# Mutating a minibinder against MoaE

The starting design is a 71-residue minibinder that lays two helices and an N-terminal loop against the molybdenum cofactor biosynthesis protein MoaE from the TACK group. All structures and binding effects here are computed rather than measured, so they may be mistaken.

Target sequence: MKDQKVRLSKKGEVKLDELLGLLKSSEDLRKCGAIVIFTGIVRGMGKNGSRVKLLSYEAYEEEALKSLAKIREEVLRDIEGVHEIIINHVIDDLEAGEDTLHVLVAAEHREEAFKAAKLVIDRLKKETPIWKKEITEKGSYWVQESDSHET

Starting binder: SQSILSLYSAEERAAIKEAFKLFDEKWEEARASGENSEEALEEITQYQQAMLRAIKNGDFEEFLKVYEAMQ

Folding the sequences together gives this model.
């Protein structure tokens, strides 16, 4: 457990206030004037009006953790004024409204905080071996991505 | 996670792990290249997305095509 700043977790294992506490424990927090928190949640609406019963996430865990760590390190280096980034992706069977993803950013000003959060999210959806499958009343299938890992 | 990787033999999983290592190496080289690094990174991202799709689909033949094209 060398990298507590990027995590894969089961449902209920990690709470948002714990992640926020970790973010605020950063020595550089005194330089920061903004925190951005993104929480991804399961939408209850599937294709053709079907209700989503579950959204099931799977990961190639060792490689997913390495990819998340790479993204975090690069965004911290590339965007001046960003001082901490924490990423937690939930890998489990999730119901509508349950959390799928937490990205927390502390930065000097709000502009770089939002920029970094968006960049982390966009990159992780394209670059990480984390996959989701919708389980609906009519069946289950892996979510098709066009040119990215967007919902 | 176990259901997707369970589609592959031990040899196939080893090849997949080597492909991730190659992506990491290519990525680091591209970031170090300076002025054209942004274009190179976008190209590597496209190969990576294709590889991730092939892995998800259980399509080892397509995975190999992507891996070979990237080398």
């Amino acid at each position: 457990m060398k990298d507590q700043k990027v995590r894969l977790s089961k449902k209920g294992e990690v709470k948002l206030d714990e992640l926020l506490g970790l973010l605020k424990s950063s020595e550089d927090l005194r330089k920061c004037g903004a925190i951005v928190i993104f929480t991804g949640i399961v939408r209850g609406m599937g294709k053709n009006g079907s209700r989503v019963k579950l959204l099931s996430y799977e990961a190639y865990e060792e490689e997913a953790l390495k990819s998340l760590a790479k993204i975090r390190e690069e965004v911290l280096r590339d965007i001046e004024g960003v001082h901490e980034i924490i990423i937690n992706h939930v890998i489990d069977d999730l119901e509508a409204g349950e959390d799928t993803l937490h990205v927390l950013v502390a930065a000097e000003h709000r502009e770089e905080a939002f920029k970094a959060a968006k960049l982390v999210i966009d990159r992780l959806k394209k670059e990480t071996p984390i996959w989701k499958k919708e389980i609906t009343e009519k069946g289950s299938y892996w979510v098709q991505e066009s040119d990215s890992h967007e919902t | 996670s176990q259901s997707i990787l369970s589609l592959y033999s031990a040899e196939e999983r080893a090849a997949i792990k080597e492909a991730f290592k190659l992506f990491d190496e290519k990525w680091e080289e591209a970031r170090a290249s300076g002025e054209n690094s942004e274009e190179a990174l976008e190209e590597i991202t496209q190969y990576q997305q294709a590889m991730l799709r092939a892995i998800k689909n259980g399509d080892f033949e397509e995975f190999l095509k992507v891996y070979e094209a990237m080398q």

The binder's loop meets target Glu58, Tyr60 and Trp131. Helix 1 runs from target Tyr60 toward a charged surface around Lys70, Glu74 and Arg123, while helix 2 follows the target from Lys126 to Trp131. Every binder residue discussed is numbered 56 or lower, and every target residue 58 or higher. Each mutant is made from and compared with the reference, the best design so far.

## W27Q+K56S

Q: Binder Trp27, in helix 1, lies against target Lys70, Glu74 and Arg123 and hydrogen-bonds to Glu74. Lys56, in helix 2, rests on target Trp131. What do smaller polar residues do here?

A: Computed binding goes down sharply. Gln27 makes only a hydrogen bond to Lys70, while Ser56 still touches Trp131. The smaller pair probably covers too little of the target.

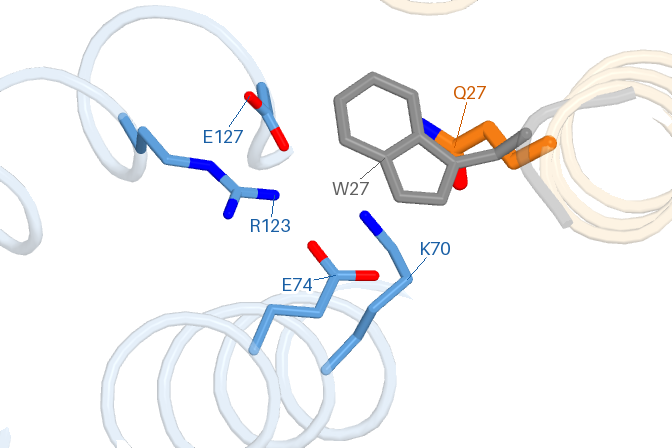
W27Q, with the old side chain gray, the new one orange, and target Lys70, Glu74, Arg123 and Glu127 blue. The close-ups each come from a single predicted structure, whose polar contacts are dashed; the text goes by what most predictions agree on, which may be fewer bonds.

## F20Y+R53K

Q: Phe20, in binder helix 1, sits among target Tyr60, Glu63 and Pro129, while Arg53 in helix 2 has no lasting contact. How do two conservative mutations fare?

A: The mutant is predicted to bind much worse and cannot be placed reliably on the target. Tyrosine's hydroxyl may be hard to accommodate where phenylalanine sits, though R53K could contribute.

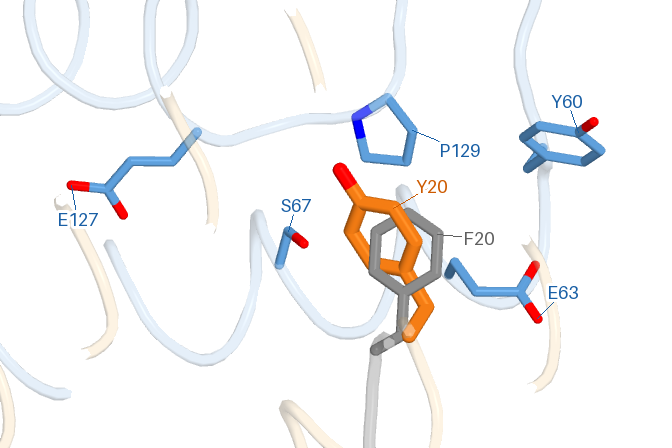
F20Y beside target Tyr60, Glu63 and Pro129.

## F20Y+T45E+K56F

Q: What if Phe20, next to target Tyr60, Glu63 and Pro129, changes along with helix 2 residues Thr45 and Lys56, which touch target Lys126 and Trp131 respectively?

A: This mutant is expected to be a weaker binder. The pose shifts, and Tyr20 lies along Glu127 to Pro129 and hydrogen-bonds to Trp131. Glu45 forms a salt bridge with Lys126, and Phe56 reaches Trp131, Trp142 and Gln144. These gains apparently fail to offset the rearrangement, which breaks binder Lys17's salt bridge to Glu62.

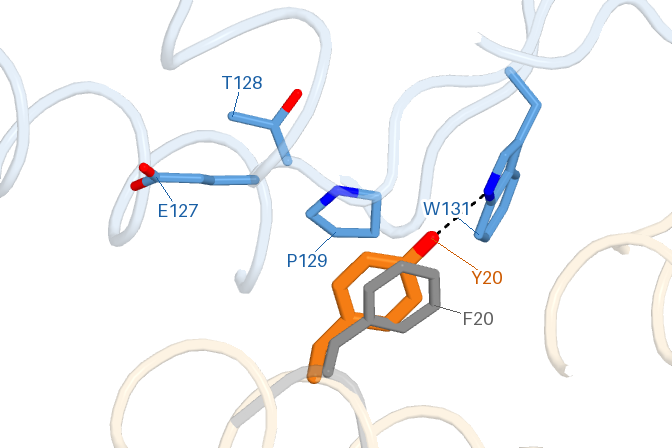
F20Y near target Glu127, Thr128, Pro129 and Trp131, with the old binder overlaid on the new pose.

## W27Y+Q49Y+I55Y

Q: Binder Trp27 contacts target Lys70, Glu74 and Arg123. In helix 2, Gln49 touches target Lys126 and Ile55 touches Trp131. What happens when all three become tyrosine?

A: Computed binding drops a long way, and no dependable pose emerges. Two new rings on helix 2 might crowd the interface, but there are no contacts to confirm this.

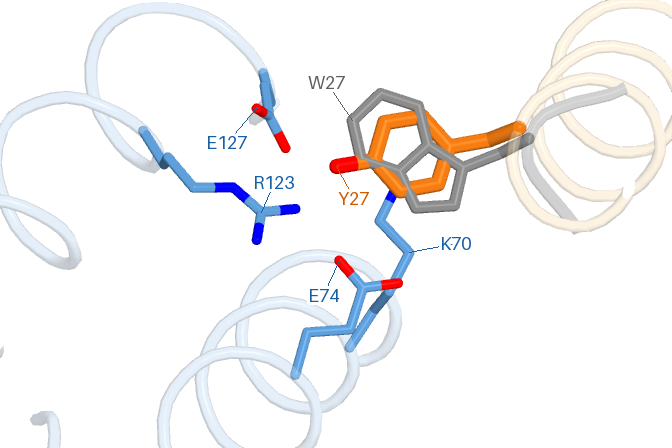
W27Y overlaid on the reference pose, with target Lys70, Glu74, Arg123 and Glu127.

## I4N+F20Y+W27Y

Q: Binder loop residue Ile4 leans on target Glu58 and Trp131, with a backbone hydrogen bond to Glu58. What follows from changing it together with Phe20, by target Tyr60, and Trp27, by target Glu74?

A: A much weaker binder is expected, and its placement is uncertain. Adding polarity at two hydrophobic contacts, positions 4 and 20, is a plausible cause.

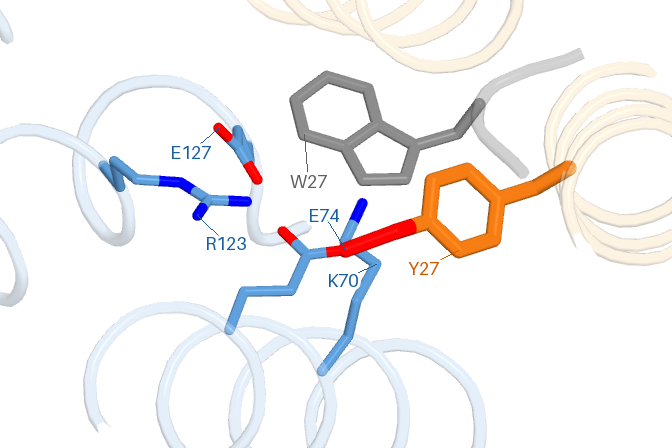
W27Y among target Lys70, Glu74, Arg123 and Glu127.

## Q48L+Q49E+R53Q

Q: In binder helix 2, Gln48 hydrogen-bonds to the backbone of target Glu127, Gln49 touches Lys126, and Arg53 has no regular partner. How does replacing all three affect the prediction?

A: Computed binding falls steeply, leaving no trustworthy pose. Leucine's side chain cannot hydrogen-bond, and the other mutations make the helix more negative near target Glu127. Either effect could matter.

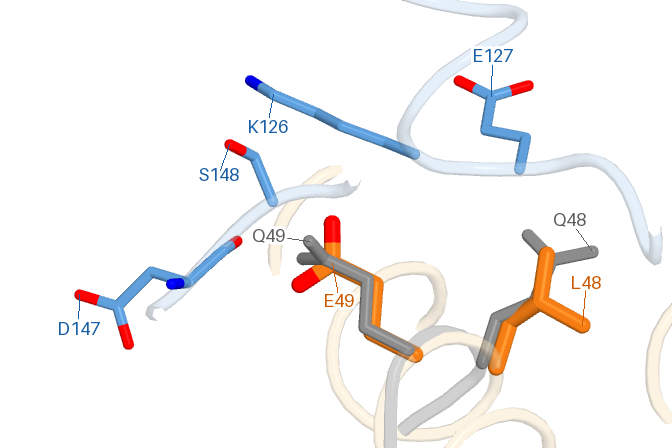
Q48L+Q49E overlaid on the reference pose, near target Lys126 and Glu127.

## S3N+L5G

Q: In the binder's loop, Ser3 hydrogen-bonds to target Glu58 and Leu5 rests on Tyr60. What do asparagine and glycine bring?

A: The mutant is predicted to bind far worse. The pose moves, Asn3 bonds to the backbone of target Glu61, and Gly5 only grazes Ala59 and Tyr60. Binder Ile4 loses its bond to Glu58, and Phe20 leaves Tyr60. A hydrophobic side chain at position 5 may help hold the loop in register.

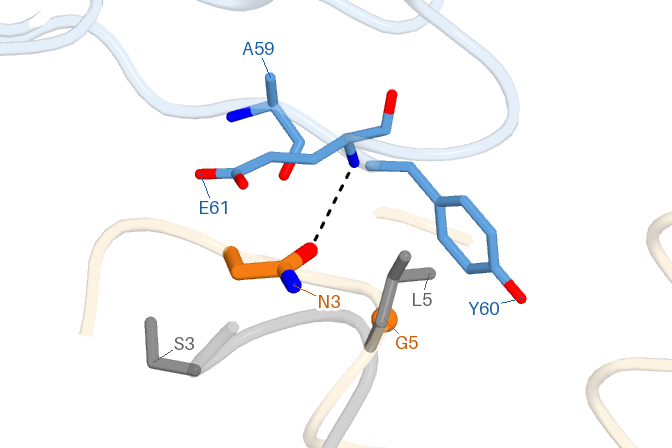
S3N+L5G by target Ala59, Tyr60 and Glu61, with the old binder overlaid on the new pose.

## L5M+K56R

Q: Binder Leu5 touches target Tyr60, and Lys56 touches Trp131. What if each keeps its chemical character but changes shape?

A: Computed binding goes up, and this mutant becomes the reference. Met5 stays on Tyr60, while Arg56 spans Trp131 and Trp142. Binder Lys17 gains contact with Tyr60 and Phe23 with Glu127, and Asp24 pairs with Lys70. Arginine's flat, charged end suits aromatic rings, and flexible methionine may settle well against tyrosine, but their contributions cannot be separated.

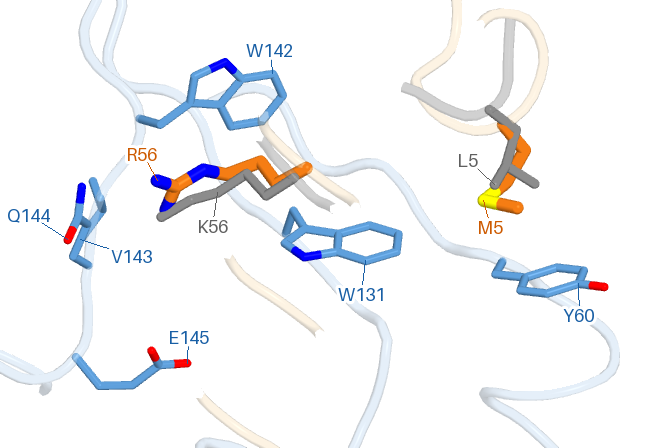
L5M+K56R with target Tyr60, Trp131 and Trp142.

## W27Y+E42D+Q46G

Q: Binder Trp27 now touches target Lys70, Arg123 and Glu127 and hydrogen-bonds to Glu74. Glu42 and Gln46, in helix 2, make no persistent contacts. What comes of mutating these three?

A: The result is expected to be a far weaker binder. Tyr27 hydrogen-bonds to Glu74 and Arg123, and positions 42 and 46 stay off the target. However, binder Phe20 loses Pro129 and Phe23 loses Glu127. Glycine may loosen helix 2 and disturb the interface indirectly.

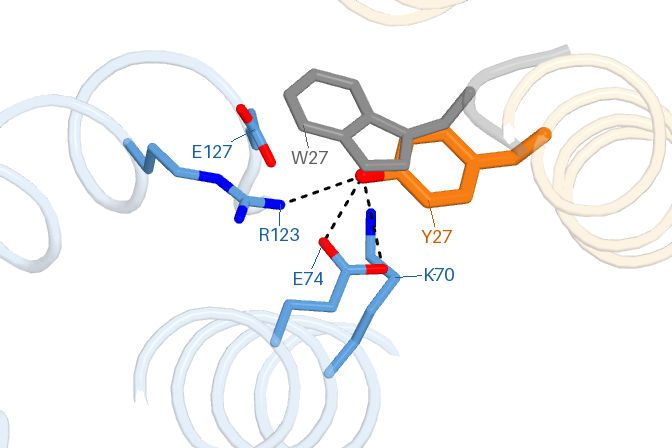
W27Y facing target Lys70, Glu74, Arg123 and Glu127.

## I16R+F23W+Q49L

Q: In binder helix 1, Ile16 meets target Tyr60 and Phe23 meets Glu127, while Gln49 in helix 2 meets Lys126. How does the interface take a new charge, a larger ring and a leucine?

A: Predicted binding is much worse, with no well-defined complex. Arginine may disrupt the hydrophobic group around Tyr60, or tryptophan may be too bulky, though both ideas are conjecture.

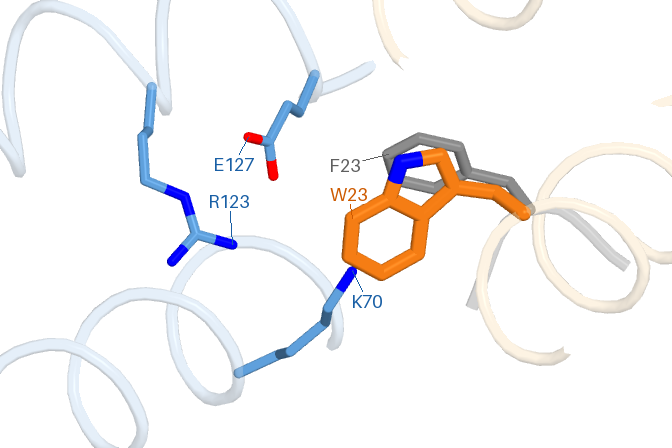
F23W overlaid on the reference pose, beside target Lys70, Arg123 and Glu127.

## R13K+W27Y+A40K

Q: Binder Arg13, in helix 1, just brushes target Tyr60, and Ala40 in helix 2 has no stable contact. What if they change along with Trp27, which meets target Lys70, Glu74, Arg123 and Glu127?

A: This mutant is predicted to bind better and becomes the reference, retaining L5M+K56R. Tyr27 lies against Arg123 and hydrogen-bonds to it. Lys13 still only brushes Tyr60, and Lys40 finds no partner. The contacts do not fully explain the gain. Since W27Y also appears in mutants predicted to bind much worse, its companions seem to matter.

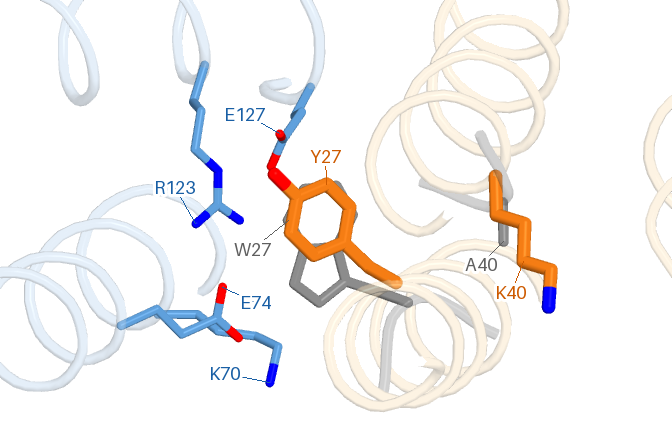
W27Y+A40K with target Lys70, Glu74, Arg123 and Glu127.

## I55Y+R56K

Q: Binder Ile55 rests on target Trp131, and Arg56 on both Trp131 and Trp142. How do tyrosine and lysine compare?

A: Computed binding goes down greatly. Tyr55 reaches Tyr60 as well as Trp131, and Lys56 touches both tryptophans. Yet binder Lys17 loses Tyr60, Glu63 and its salt bridge to Glu62. The larger ring may unsettle helix 1, and lysine may cover the tryptophans less well.

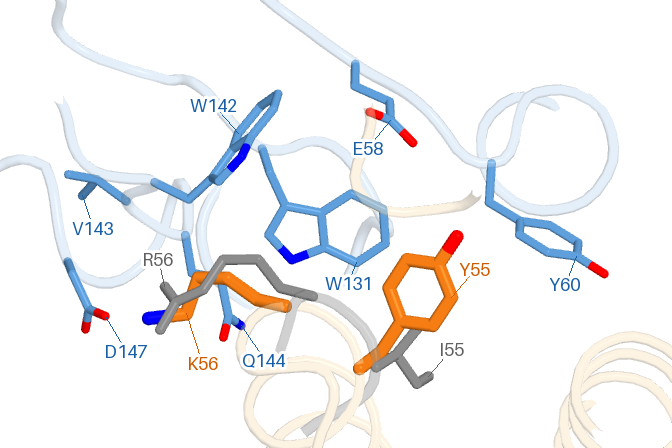
I55Y+R56K near target Tyr60, Trp131 and Trp142.

## F23R+Q49D+R56N

Q: Binder Phe23 contacts target Glu127, Gln49 contacts Lys126, and Arg56 covers Trp131 and Trp142. What does redistributing charge across these positions do?

A: A much weaker binder is predicted. Arg23 pairs with Glu127 but sits near the like charge of Arg123. Asp49 hydrogen-bonds to Gln144, Ser146 and, backbone to backbone, Lys126, while Asn56 no longer reaches Trp142. The new polar bonds probably cannot repay the repulsion and lost aromatic packing.

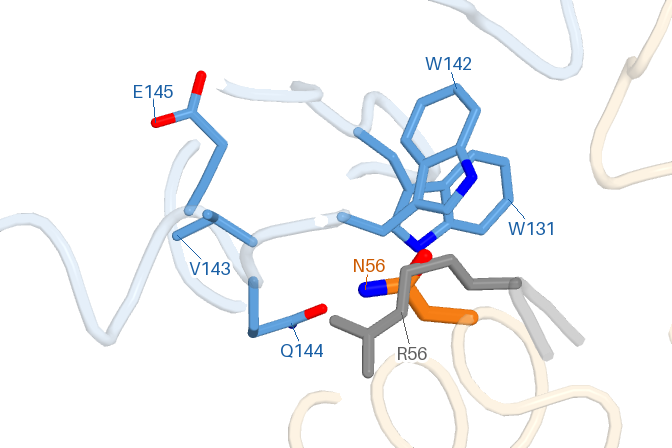
R56N beside target Trp131, Trp142 and Gln144.

## K17E+F23M+Q48G

Q: Lys17, in binder helix 1, lies along target Tyr60 and Glu63 and forms a salt bridge with Glu62. Phe23 and Gln48 both engage target Glu127. What follows a charge reversal and two smaller side chains?

A: Computed binding declines heavily. Glu17 hydrogen-bonds to Tyr60 but faces the negative Glu62 and Glu63, and neither Met23 nor Gly48 keeps a regular contact. Repulsion and lost packing likely add up.

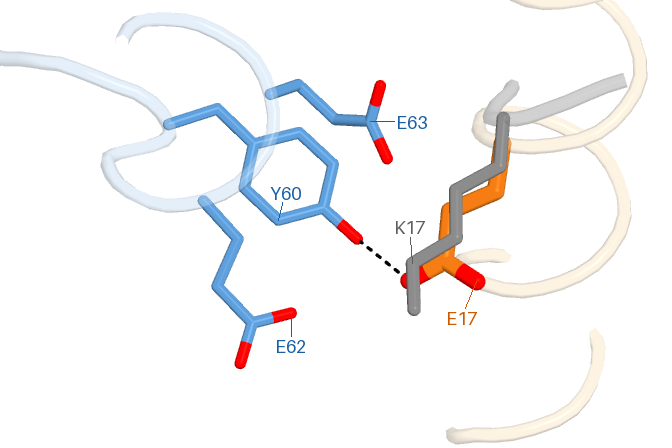
K17E with target Tyr60, Glu62 and Glu63.

## I4L+F20G+F23G

Q: Binder Ile4 touches target Glu58, Trp131 and Trp142. Phe20 meets Tyr60, Glu63 and Pro129, and Phe23 meets Glu127. What happens with leucine in the loop and two glycines in helix 1?

A: The mutant is expected to bind far worse, and its position on the target is unresolved. The glycines remove two rings and probably destabilize the helix, so little can be learned about Leu4.

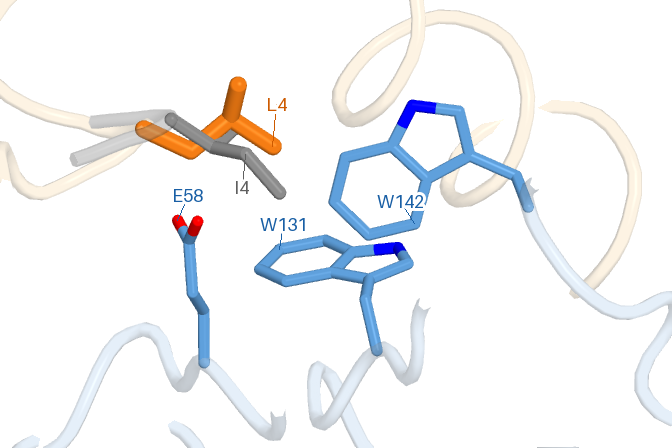
I4L overlaid on the reference pose, with target Glu58, Trp131 and Trp142.

## K17E+Q48Y

Q: Binder Lys17 pairs with target Glu62, and Gln48 bonds to the backbone of Glu127. How do glutamate and tyrosine fare instead?

A: Computed binding goes down. Glu17 hydrogen-bonds to Tyr60 but lacks the salt bridge, and Tyr48 touches Glu127 without the backbone bond. Binder Ile16 also leaves Tyr60. The two lost polar links are a likely cause.

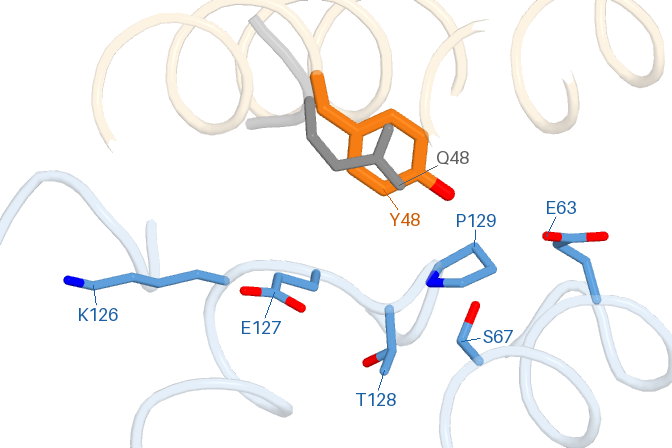
Q48Y near target Lys126, Glu127, Thr128 and Pro129.

## K17R+Y27E

Q: Binder Lys17 meets target Tyr60, Glu62 and Glu63, while Tyr27 bonds to Arg123. What if the first stays positive and the second turns negative?

A: Binding is predicted to be much weaker. Arg17 makes only a hydrogen bond to Tyr60. Glu27 pairs with Lys70 but also lies near Glu74 and Glu127. This patch of mixed charges probably suits a neutral ring better than an acid.

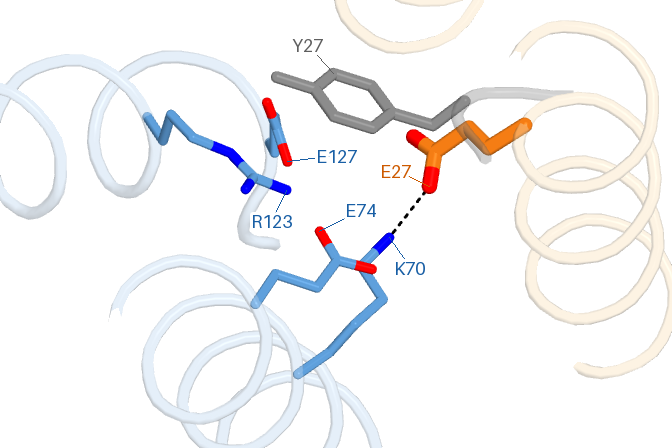
Y27E among target Lys70, Glu74, Arg123 and Glu127.

## D24S+E28D+T45V

Q: In binder helix 1, Asp24 touches target Lys70, and Glu28 pairs with Arg77 close to Glu74. Thr45 in helix 2 touches Lys126. What do these three mutations do?

A: Computed binding is about the same, and the reference stays. Ser24 and Val45 keep the old partners, while Asp28 moves its salt bridge to Lys70. Similar contacts replace the old ones, which may explain the tolerance.

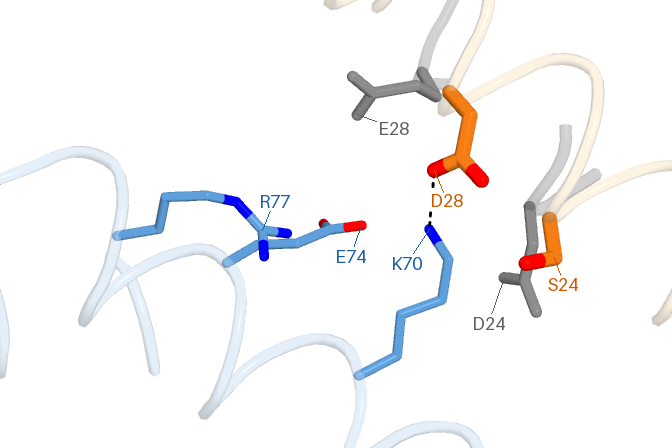
D24S+E28D with target Lys70, Glu74 and Arg77.

## S3R+I4N

Q: Binder Ser3 now only skims target Glu58, whereas Ile4 bonds to it through the backbone and rests on Trp131 and Trp142. What does a more polar loop do?

A: The mutant is expected to be a much weaker binder. Arg3 scarcely reaches Glu58, and Asn4 holds none of isoleucine's contacts. Losing this hydrophobic anchor is the likeliest explanation.

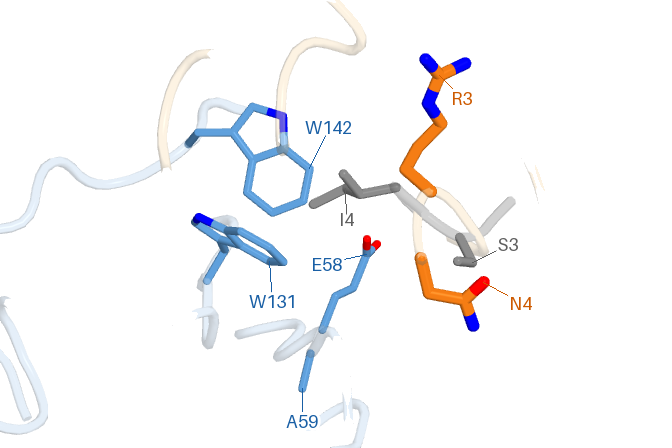
S3R+I4N beside target Glu58, Ala59, Trp131 and Trp142.

## L5M+R13K+W27Y+A40K+K56R

The best design overall carries these five mutations. It is predicted to bind far better than the start, with a confidently modelled interface.

Final binder: SQSIMSLYSAEEKAAIKEAFKLFDEKYEEARASGENSEEKLEEITQYQQAMLRAIRNGDFEEFLKVYEAMQ

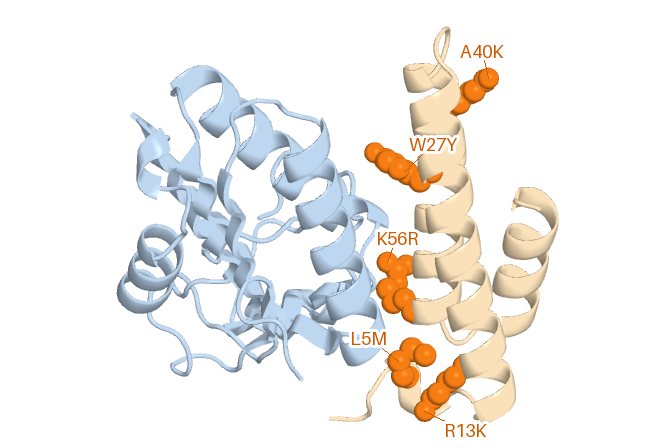
The final complex, with the target pale blue, the binder pale orange and the mutated side chains as orange spheres.

## What MoaE wants from a binder

Every mutant combines mutations, so preferences at single positions are inferences. The predictions favor hydrophobic cover for the target's aromatic residues: binder Ile4 and Ile55 on Trp131, and Met5, Ile16 and Phe20 around Tyr60, with Arg56 spanning Trp131 and Trp142. Binder Phe23 and Leu52 extend the packing along target Glu127 to Pro129.

Among polar contacts, they favor binder Lys17 paired with Glu62, Gln48 bonded to the Glu127 backbone, and a neutral, hydrogen-bonding ring at position 27 beside Arg123. Positions 24, 28 and 45 appear to accept modest changes.

They disfavor mutants with asparagine at binder position 4, tyrosine at 20 or 55, an acid at 17 or 27, or glycine in the helices or at position 5. New hydrogen bonds and salt bridges seldom raise computed binding when existing packing is lost along the way.